The target is a TrkA family protein.

Target sequence: MLATHAPSPSRTDVLICLDNQQIASRISSLLSQQGLTVAAIPTADLQEWFDPTGCHLVVTHTAMIGDVRRRLNLPVVNIETFIFERPDHVTEGAARQFDGNAFVKRIFSVMNGTQRRAAE

Starting binder, a nanobody numbered sequentially along its chain: QVQLQESGGGLVQPGGSLRLSCAASGSISNMLEIGWYRQPPGKQREWVATIGLFGTLTYADSVKGRFAISRDNAKNTVYLQMNDLKPEDTAVYYCNAMGLFSESWGQGTQVTVSS

The predicted pose of the binder on its target:
Amino acid sequence: MLATHAPSPSRTDVLICLDNQQIASRISSLLSQQGLTVAAIPTADLQEWFDPTGCHLVVTHTAMIGDVRRRLNLPVVNIETFIFERPDHVTEGAARQFDGNAFVKRIFSVMNGTQRRAAE
Amino acid sequence: QVQLQESGGGLVQPGGSLRLSCAASGSISNMLEIGWYRQPPGKQREWVATIGLFGTLTYADSVKGRFAISRDNAKNTVYLQMNDLKPEDTAVYYCNAMGLFSESWGQGTQVTVSS
Repeated sequence: MLATHAPSPSRTDVLICLDNQQIASRISSLLSQQGLTVAAIPTADLQEWFDPTGCHLVVTHTAMIGDVRRRLNLPVVNIETFIFERPDHVTEGAARQFDGNAFVKRIFSVMNGTQRRAAE
Repeated sequence: QVQLQESGGGLVQPGGSLRLSCAASGSISNMLEIGWYRQPPGKQREWVATIGLFGTLTYADSVKGRFAISRDNAKNTVYLQMNDLKPEDTAVYYCNAMGLFSESWGQGTQVTVSS
């Protein structure tokens, strides 16, 4: 597991809380290419994770939304809402795709909302 | 699950140019990264160039200014224009596409830079 420690000086833009290490790594790379500082933890580490400041949102999946909101009180982006399957019955069930464009746009939309609230 | 097929390799003199093509069996517009890697004789595979989901182009220092990556989403094809080729560029070149759920590699195309 290649979990990223919280960067010094305590600034993490996005926390990824997912158990699939490859998916977490690929999401981390995508967001880092957009200039974001990203940390990733498995779901088992959620209760012990502490972000002193700077985290704007958490990326996770449906089963963890409740636990994340109770633990961190941060906006949550559900990765599953950006995963779609091809409706074409000719294509086998391995046709899951990911709308990375929409996902990244949602990340920045949530971050803008979080920054406005924090400035109040 | 996308299948990739490289073409355009060959023998070229130092200072020459080649354009590699990578044809994909399906849509590449949702890939997180698409790029080129190379494996020089007797060495590990090394990264060459990547085009990201939003079009950001990145290059290894050894090829910066000489190579240019591009893509044509309508043709599901990625290109590597290689200029000012050097003997050190001799390698098998591989196309790579990374989606959220899987990663695909082509079979490779040989580039040999020799007089």

The structures and binding outcomes here are all computed predictions, with no affinity measurements behind them.

## Mutant 1: F54L, F101L, S102P

Are the binder changes F54L, F101L and S102P predicted to improve binding?

Result: No, they make it far worse. In the starting binder, F54 in CDR2 rests against target Q34, N101 and V104, while F101 in CDR3 meets target I23, I83, R96 and Q97. S102 only grazes target R26. The mutant has no reliable modelled pose, so the loss cannot be traced to any one change. The starting binder remains the working design.

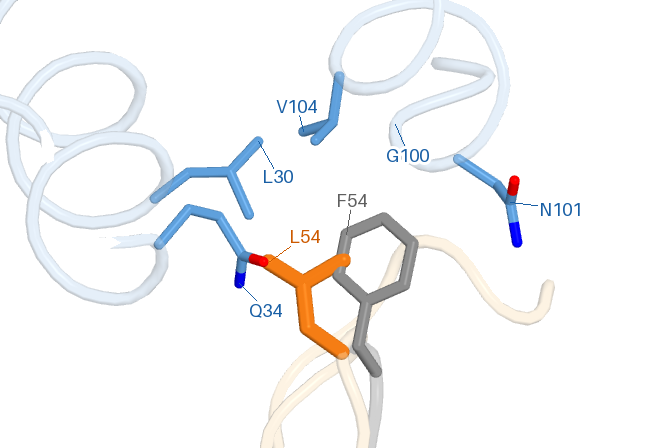
F54L laid onto the earlier pose near target Q34, N101 and V104, with the old side chain gray, the new one orange and target residues blue. Here and below, any dashes link polar atoms that lie close in one sampled model; the text counts only contacts that most of the models share.

## Mutant 2: F54I

Is predicted binding preserved, improved or reduced following F54I?

Result: Preserved. Isoleucine keeps the contact with target Q34 but loses N101 and V104, and the neighboring binder L53 picks up target N101. A smaller hydrophobic side chain seems adequate here, perhaps because its neighbor compensates. The change is not kept.

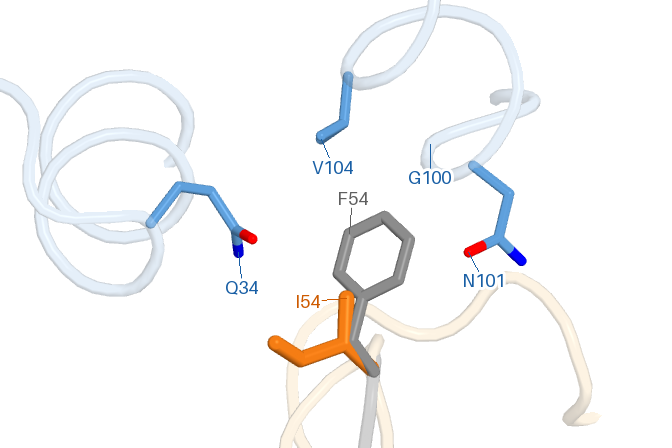
F54I with target Q34, G100, N101 and V104.

## Mutant 3: L53F, F54G, S102G

How would you describe the impact of L53F, F54G and S102G on predicted binding?

Result: Strongly negative, most likely. Binder L53 normally lies against target L30 and G100. This mutant enlarges it, strips the side chain from position 54 and adds flexibility to CDR3. No dependable pose emerges to show which matters most, and the working design stands.

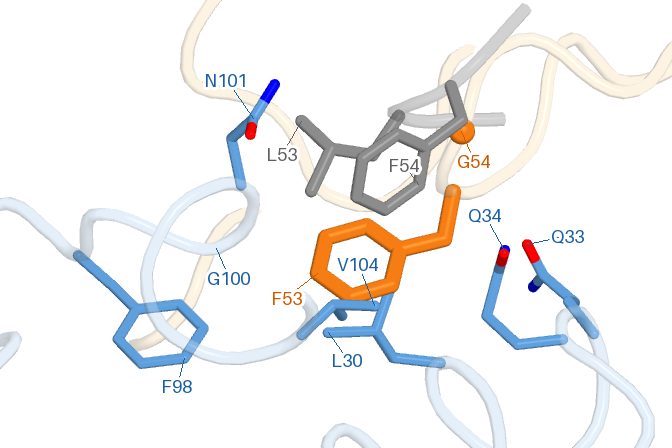
L53F and F54G laid onto the earlier pose near target L30, Q34, G100 and N101.

## Mutant 4: E33Q, F101L

Does the E33Q and F101L mutant enhance predicted binding?

Result: Yes, it enhances binding. In CDR1, binder E33 had hydrogen-bonded to target S29 and Q33, whereas the neutral glutamine only brushes target Q33. Leucine at 101 keeps target I83 and R96 but gives up I23 and Q97, and binder L100 gains target I79. These mostly reduced contacts do not readily explain the gain. Both changes enter the working design.

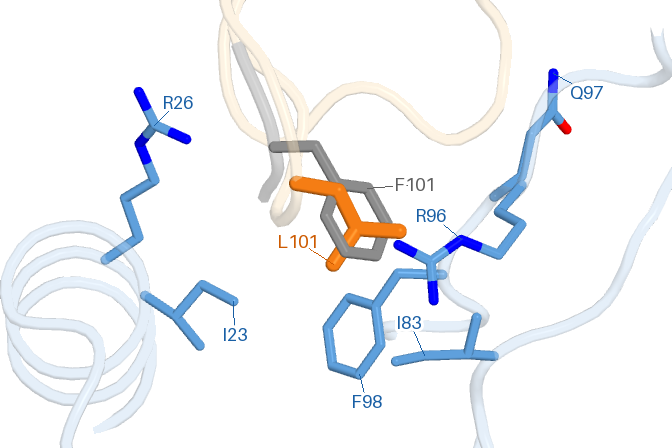
F101L with target I23, I83, R96 and Q97.

## Mutant 5: I34L, T58S, L101F

Suppose I34L, T58S and L101F were present. Would the model make this a poorer binder?

Result: No, a better one. Binder positions 34 and 58 have no lasting target contact before or after. The restored phenylalanine regains target I23 and Q97 alongside I83 and R96. Its broad ring plausibly covers this patch better than leucine, although the other changes may help indirectly. This becomes the working design, carrying E33Q, I34L and T58S relative to the start.

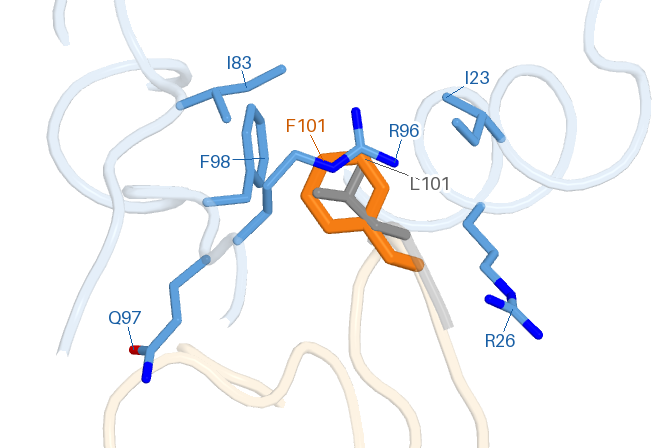
L101F with target I23, I83, R96 and Q97.

## Mutant 6: G99R

Does G99R improve binding in the model?

Result: No, it makes binding far worse. Binder G99 in CDR3 hydrogen-bonds to target R26 through its backbone. Arginine keeps that bond, but binder F101 loses target Q97. A large side chain may distort the loop, and a positive charge may be unwelcome near the target's arginines. Glycine stays.

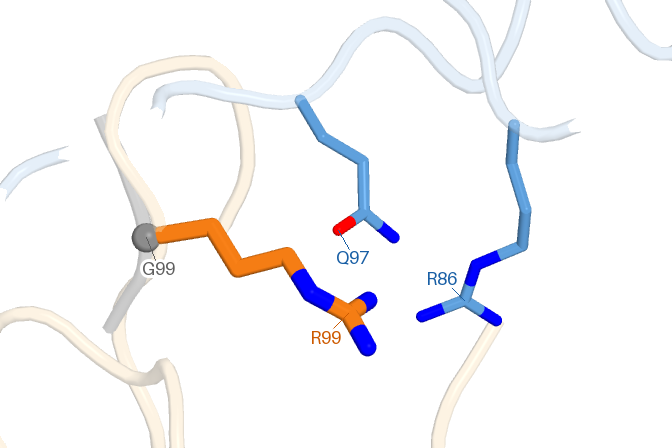
G99R with target R86 and Q97.

## Mutant 7: L32F

With L32F, is the expected binding preserved, improved or reduced?

Result: Reduced. Binder L32 in CDR1 leans on target F98. Phenylalanine keeps that contact and also reaches target R26 and L30, but the backbone bond from binder G99 to R26 disappears. The ring may crowd R26, so touching more of the target need not mean fitting it better. Leucine stays.

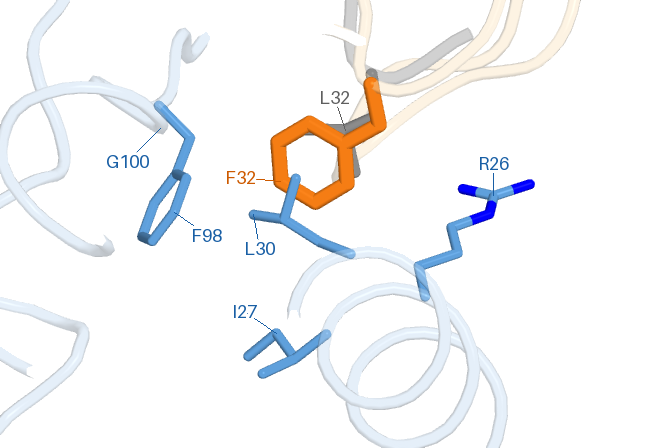
L32F with target R26, L30 and F98.

## Mutant 8: N30D, L53F, F54G

What impact would you expect N30D, L53F and F54G to have on binding?

Result: A strongly negative one, most likely. In CDR1, aspartate loses the hydrogen bond that binder N30 made to target Q97, and binder F101 also slips off Q97. F53 adds target N101 and V104, plus a backbone bond to target Q33. G54, however, abandons target L30, Q34, N101 and V104. Moving the ring one position along may be a poor substitute, though N30D could share the blame. Nothing is kept.

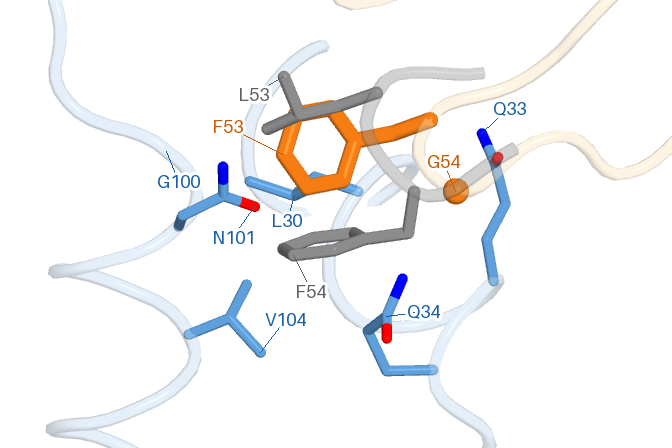
L53F and F54G with target L30, Q33, Q34, N101 and V104.

## Mutant 9: G99I

Is the G99I mutant predicted to bind the target more strongly?

Result: No, much more weakly. Glycine's backbone bonded to target R26, but with isoleucine the model finds no convincing pose. Since both a charged and a hydrophobic replacement fare badly, bulk or lost backbone freedom is a likelier cause than charge alone. The working design is unchanged.

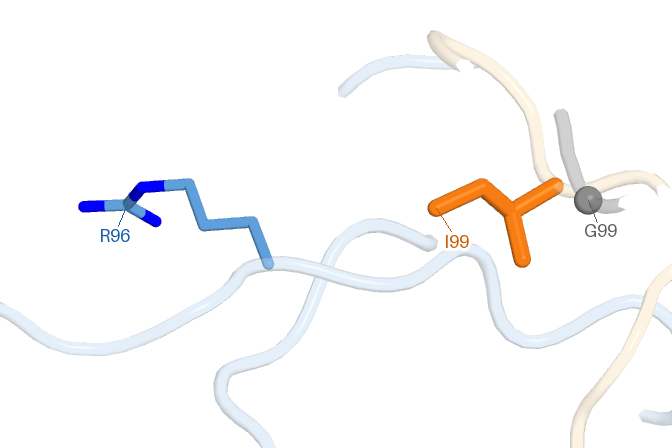
G99I with target R96.

## Mutant 10: L53F

Suppose L53F were present alone. Would you expect a poorer binder?

Result: Yes, a poorer one is predicted. The ring retains target L30 and G100, adds N101 and forms a backbone bond to target Q33. Meanwhile binder F54 loses target N101, and binder F101 loses Q97. The larger residue seems to gain ground at the expense of other binder residues, so L53 stays.

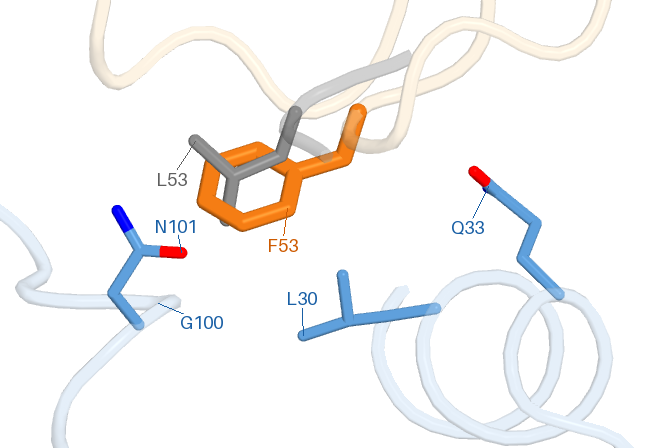
L53F with target L30, Q33, G100 and N101.

## Mutant 11: S27T, F54L, L100I

Do S27T, F54L and L100I improve predicted binding?

Result: No, they make it far worse. Binder position 27 in CDR1 loses a faint contact with target R86. L54 holds target Q34 and V104 but releases L30 and N101, the latter passing to binder L53. In CDR3, I100 keeps leucine's contacts with target I23, I27 and F98 and its backbone bond to R26, yet binder G99 loses its own bond to R26. Branching close to the backbone at 100 might strain the loop, but this mutant cannot isolate that effect. It is set aside.

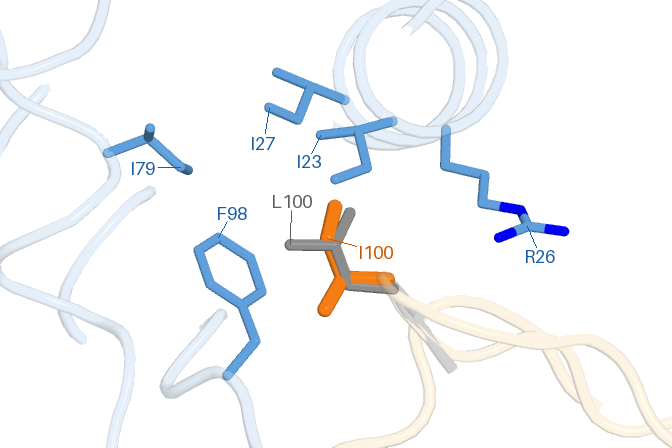
L100I with target I23, R26, I27 and F98.

## Mutant 12: L53Y, F101E

Following L53Y and F101E, is modelled binding preserved, improved or reduced?

Result: Reduced. Tyrosine keeps target L30 and G100, adds N101, and hydrogen-bonds to the backbone of G100 and N101, while binder F54 loses target N101. Glutamate forms a salt bridge with target R96 but gives up the ring's packing, and binder L100 picks up target I83. The new polar bonds apparently do not repay the lost fit, though either change could be responsible. Neither is kept.

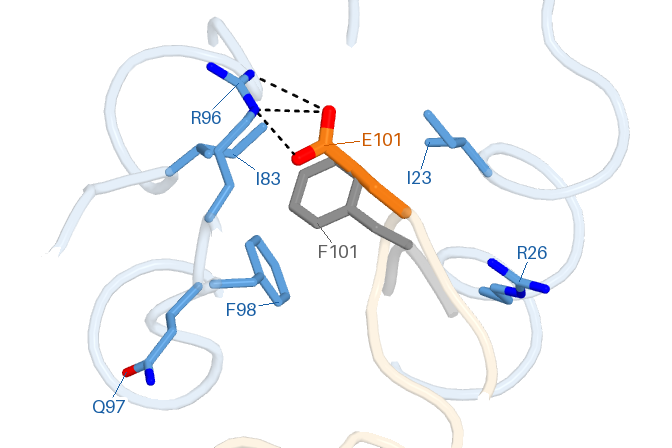
F101E with target I23, I83, R96 and Q97.

## Mutant 13: F54L, S58T, G99A

How would you describe the predicted effect of F54L, S58T and G99A?

Result: Negligible, most likely. L54 keeps target Q34, N101 and V104 while losing L30, and position 58 still makes no stable contact. A99 only skims target R26 in place of glycine's backbone bond, and binder F101 loses target Q97. In this combination, leucine at 54 and a small side chain at 99 appear tolerable, which hints that F54L was not the main problem in mutants 1 and 11. The working design stands.

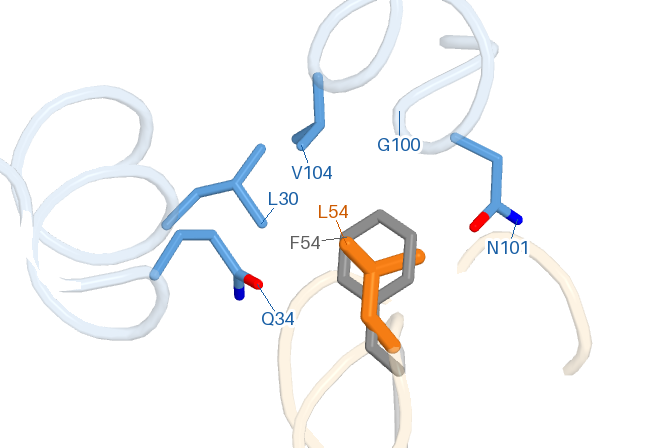
F54L with target L30, Q34, N101 and V104.

## Mutant 14: N30Y

Does the N30Y mutant enhance computed binding?

Result: Yes, it enhances binding. Binder position 30 trades a hydrogen bond to target Q97 for packing against target F84, R86 and D99. Tyrosine plausibly suits this mixed surface because its ring can lie against both aromatic and arginine side chains, while its hydroxyl tolerates polar surroundings. N30Y joins the working design.

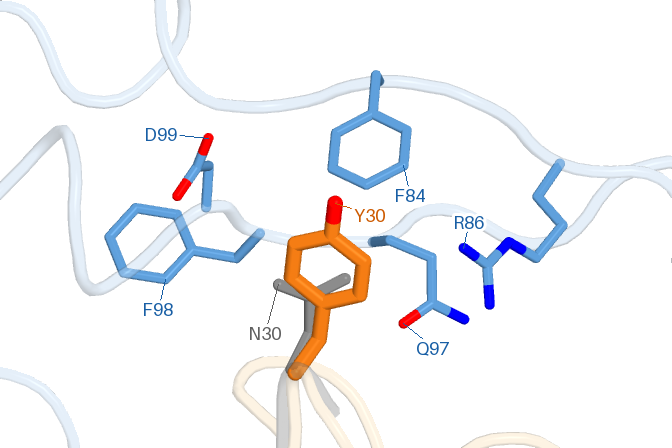
N30Y with target F84, R86, Q97 and D99.

## Mutant 15: L100Q, E103R

Suppose L100Q and E103R were present. Would the nanobody become a poorer binder in the model?

Result: Yes, a far poorer one. Binder L100 sat among the hydrophobic target residues I23, I27 and F98, and binder E103 lightly touched target R26. The mutant has no trustworthy pose. A polar amide in that hydrophobic patch and a positive charge near R26 are both plausible causes. Neither change is kept.

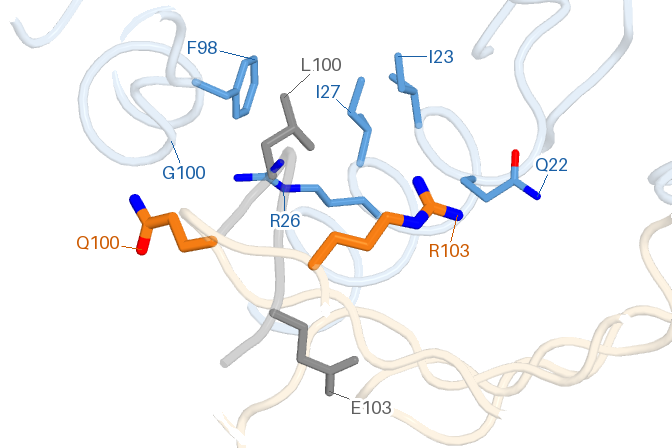
L100Q and E103R with target I23, R26, I27 and F98.

## Mutant 16: L100V

Is L100V expected to improve binding?

Result: No, it makes predicted binding far worse. Valine keeps target I23, F98 and the backbone bond to R26 but no longer reaches I27, and binder L32 shifts from target F98 to R26. Together with the isoleucine and glutamine mutants, this suggests that the site needs leucine's reach and shape as well as its hydrophobicity. L100 stays.

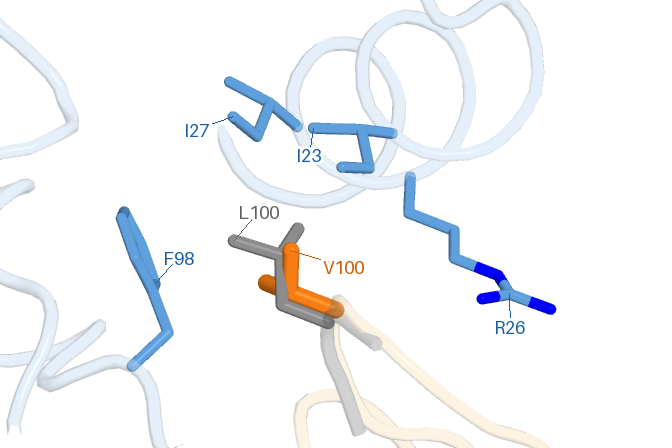
L100V with target I23, R26, I27 and F98.

## Mutant 17: Y30N, L34F, M98Q

Is predicted binding preserved, improved or reduced after Y30N, L34F and M98Q?

Result: Reduced. Asparagine only brushes target F84, Q97, F98 and D99, and the binder's framework residue Q1 loses a backbone bond to target D88. Position 34 still has no steady contact, and binder Q98 in CDR3 lies against target R26 as methionine did. Losing the tyrosine is the likeliest cause given mutant 14, though the other changes may contribute. None is kept.

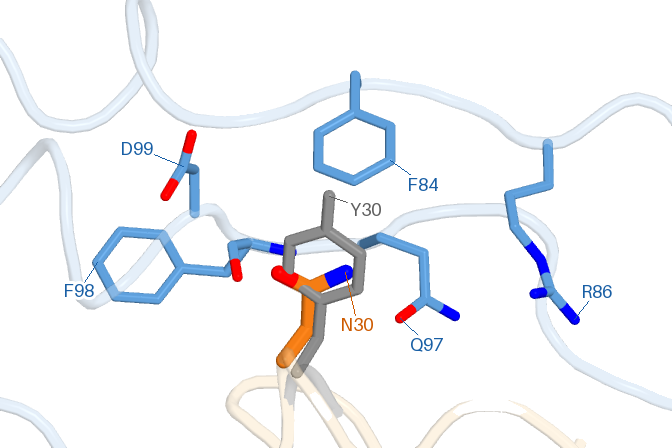
Y30N with target F84, R86, Q97, F98 and D99.

## Mutant 18: Y30S

What is the likely impact of Y30S on modelled binding?

Result: Negative, most likely. Serine gives up the packing on target F84, R86 and D99 and only grazes target F98. It retains a hydroxyl but lacks the ring, which suggests that tyrosine's size and flat surface are what count. Y30 stays.

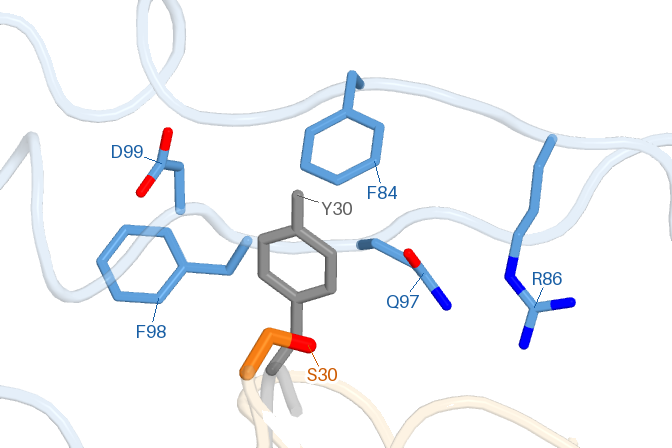
Y30S with target F84, R86, F98 and D99.

## What the predictions favor

The best design is mutant 14, which carries N30Y, E33Q, I34L and T58S and is predicted to bind far better than the start, with a confidently modelled interface. Of these changes, only N30Y was introduced on its own.

Final sequence: QVQLQESGGGLVQPGGSLRLSCAASGSISYMLQLGWYRQPPGKQREWVATIGLFGTLSYADSVKGRFAISRDNAKNTVYLQMNDLKPEDTAVYYCNAMGLFSESWGQGTQVTVSS

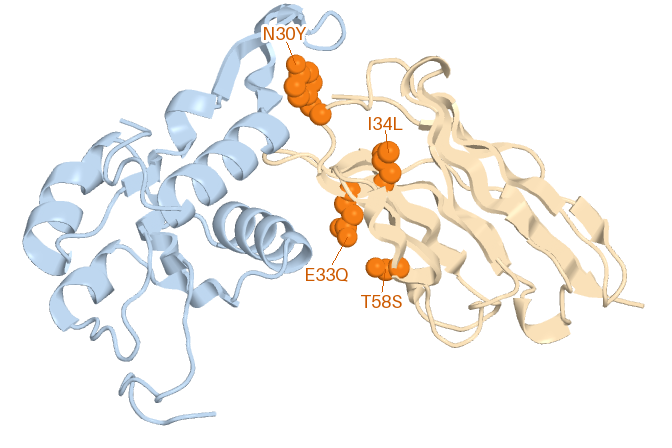
The final complex, with the target pale blue, the binder pale orange and side chains that differ from the start as orange spheres.

In CDR3, the predictions favor leucine at binder position 100, against target I23, I27 and F98, and phenylalanine at 101, against target I23, I83, R96 and Q97. Position 99 should stay small, with glycine preserving a backbone bond to target R26, which binder M98 and L100 also engage.

In CDR1, they favor tyrosine at 30 to cover target F84, R86 and D99, and leucine at 32 beside target F98. In CDR2, they favor leucine at 53 against target L30 and G100. Position 54 is more forgiving, with phenylalanine, isoleucine or leucine all able to meet target Q34.

The changes to avoid are bulk at binder position 99, shorter or differently branched residues at 100, aromatic rings at 32 or 53, and small polar residues at 30. Polar replacements at 100 or 101 and glycine at 54 also look unfavorable, although they appeared only alongside other changes.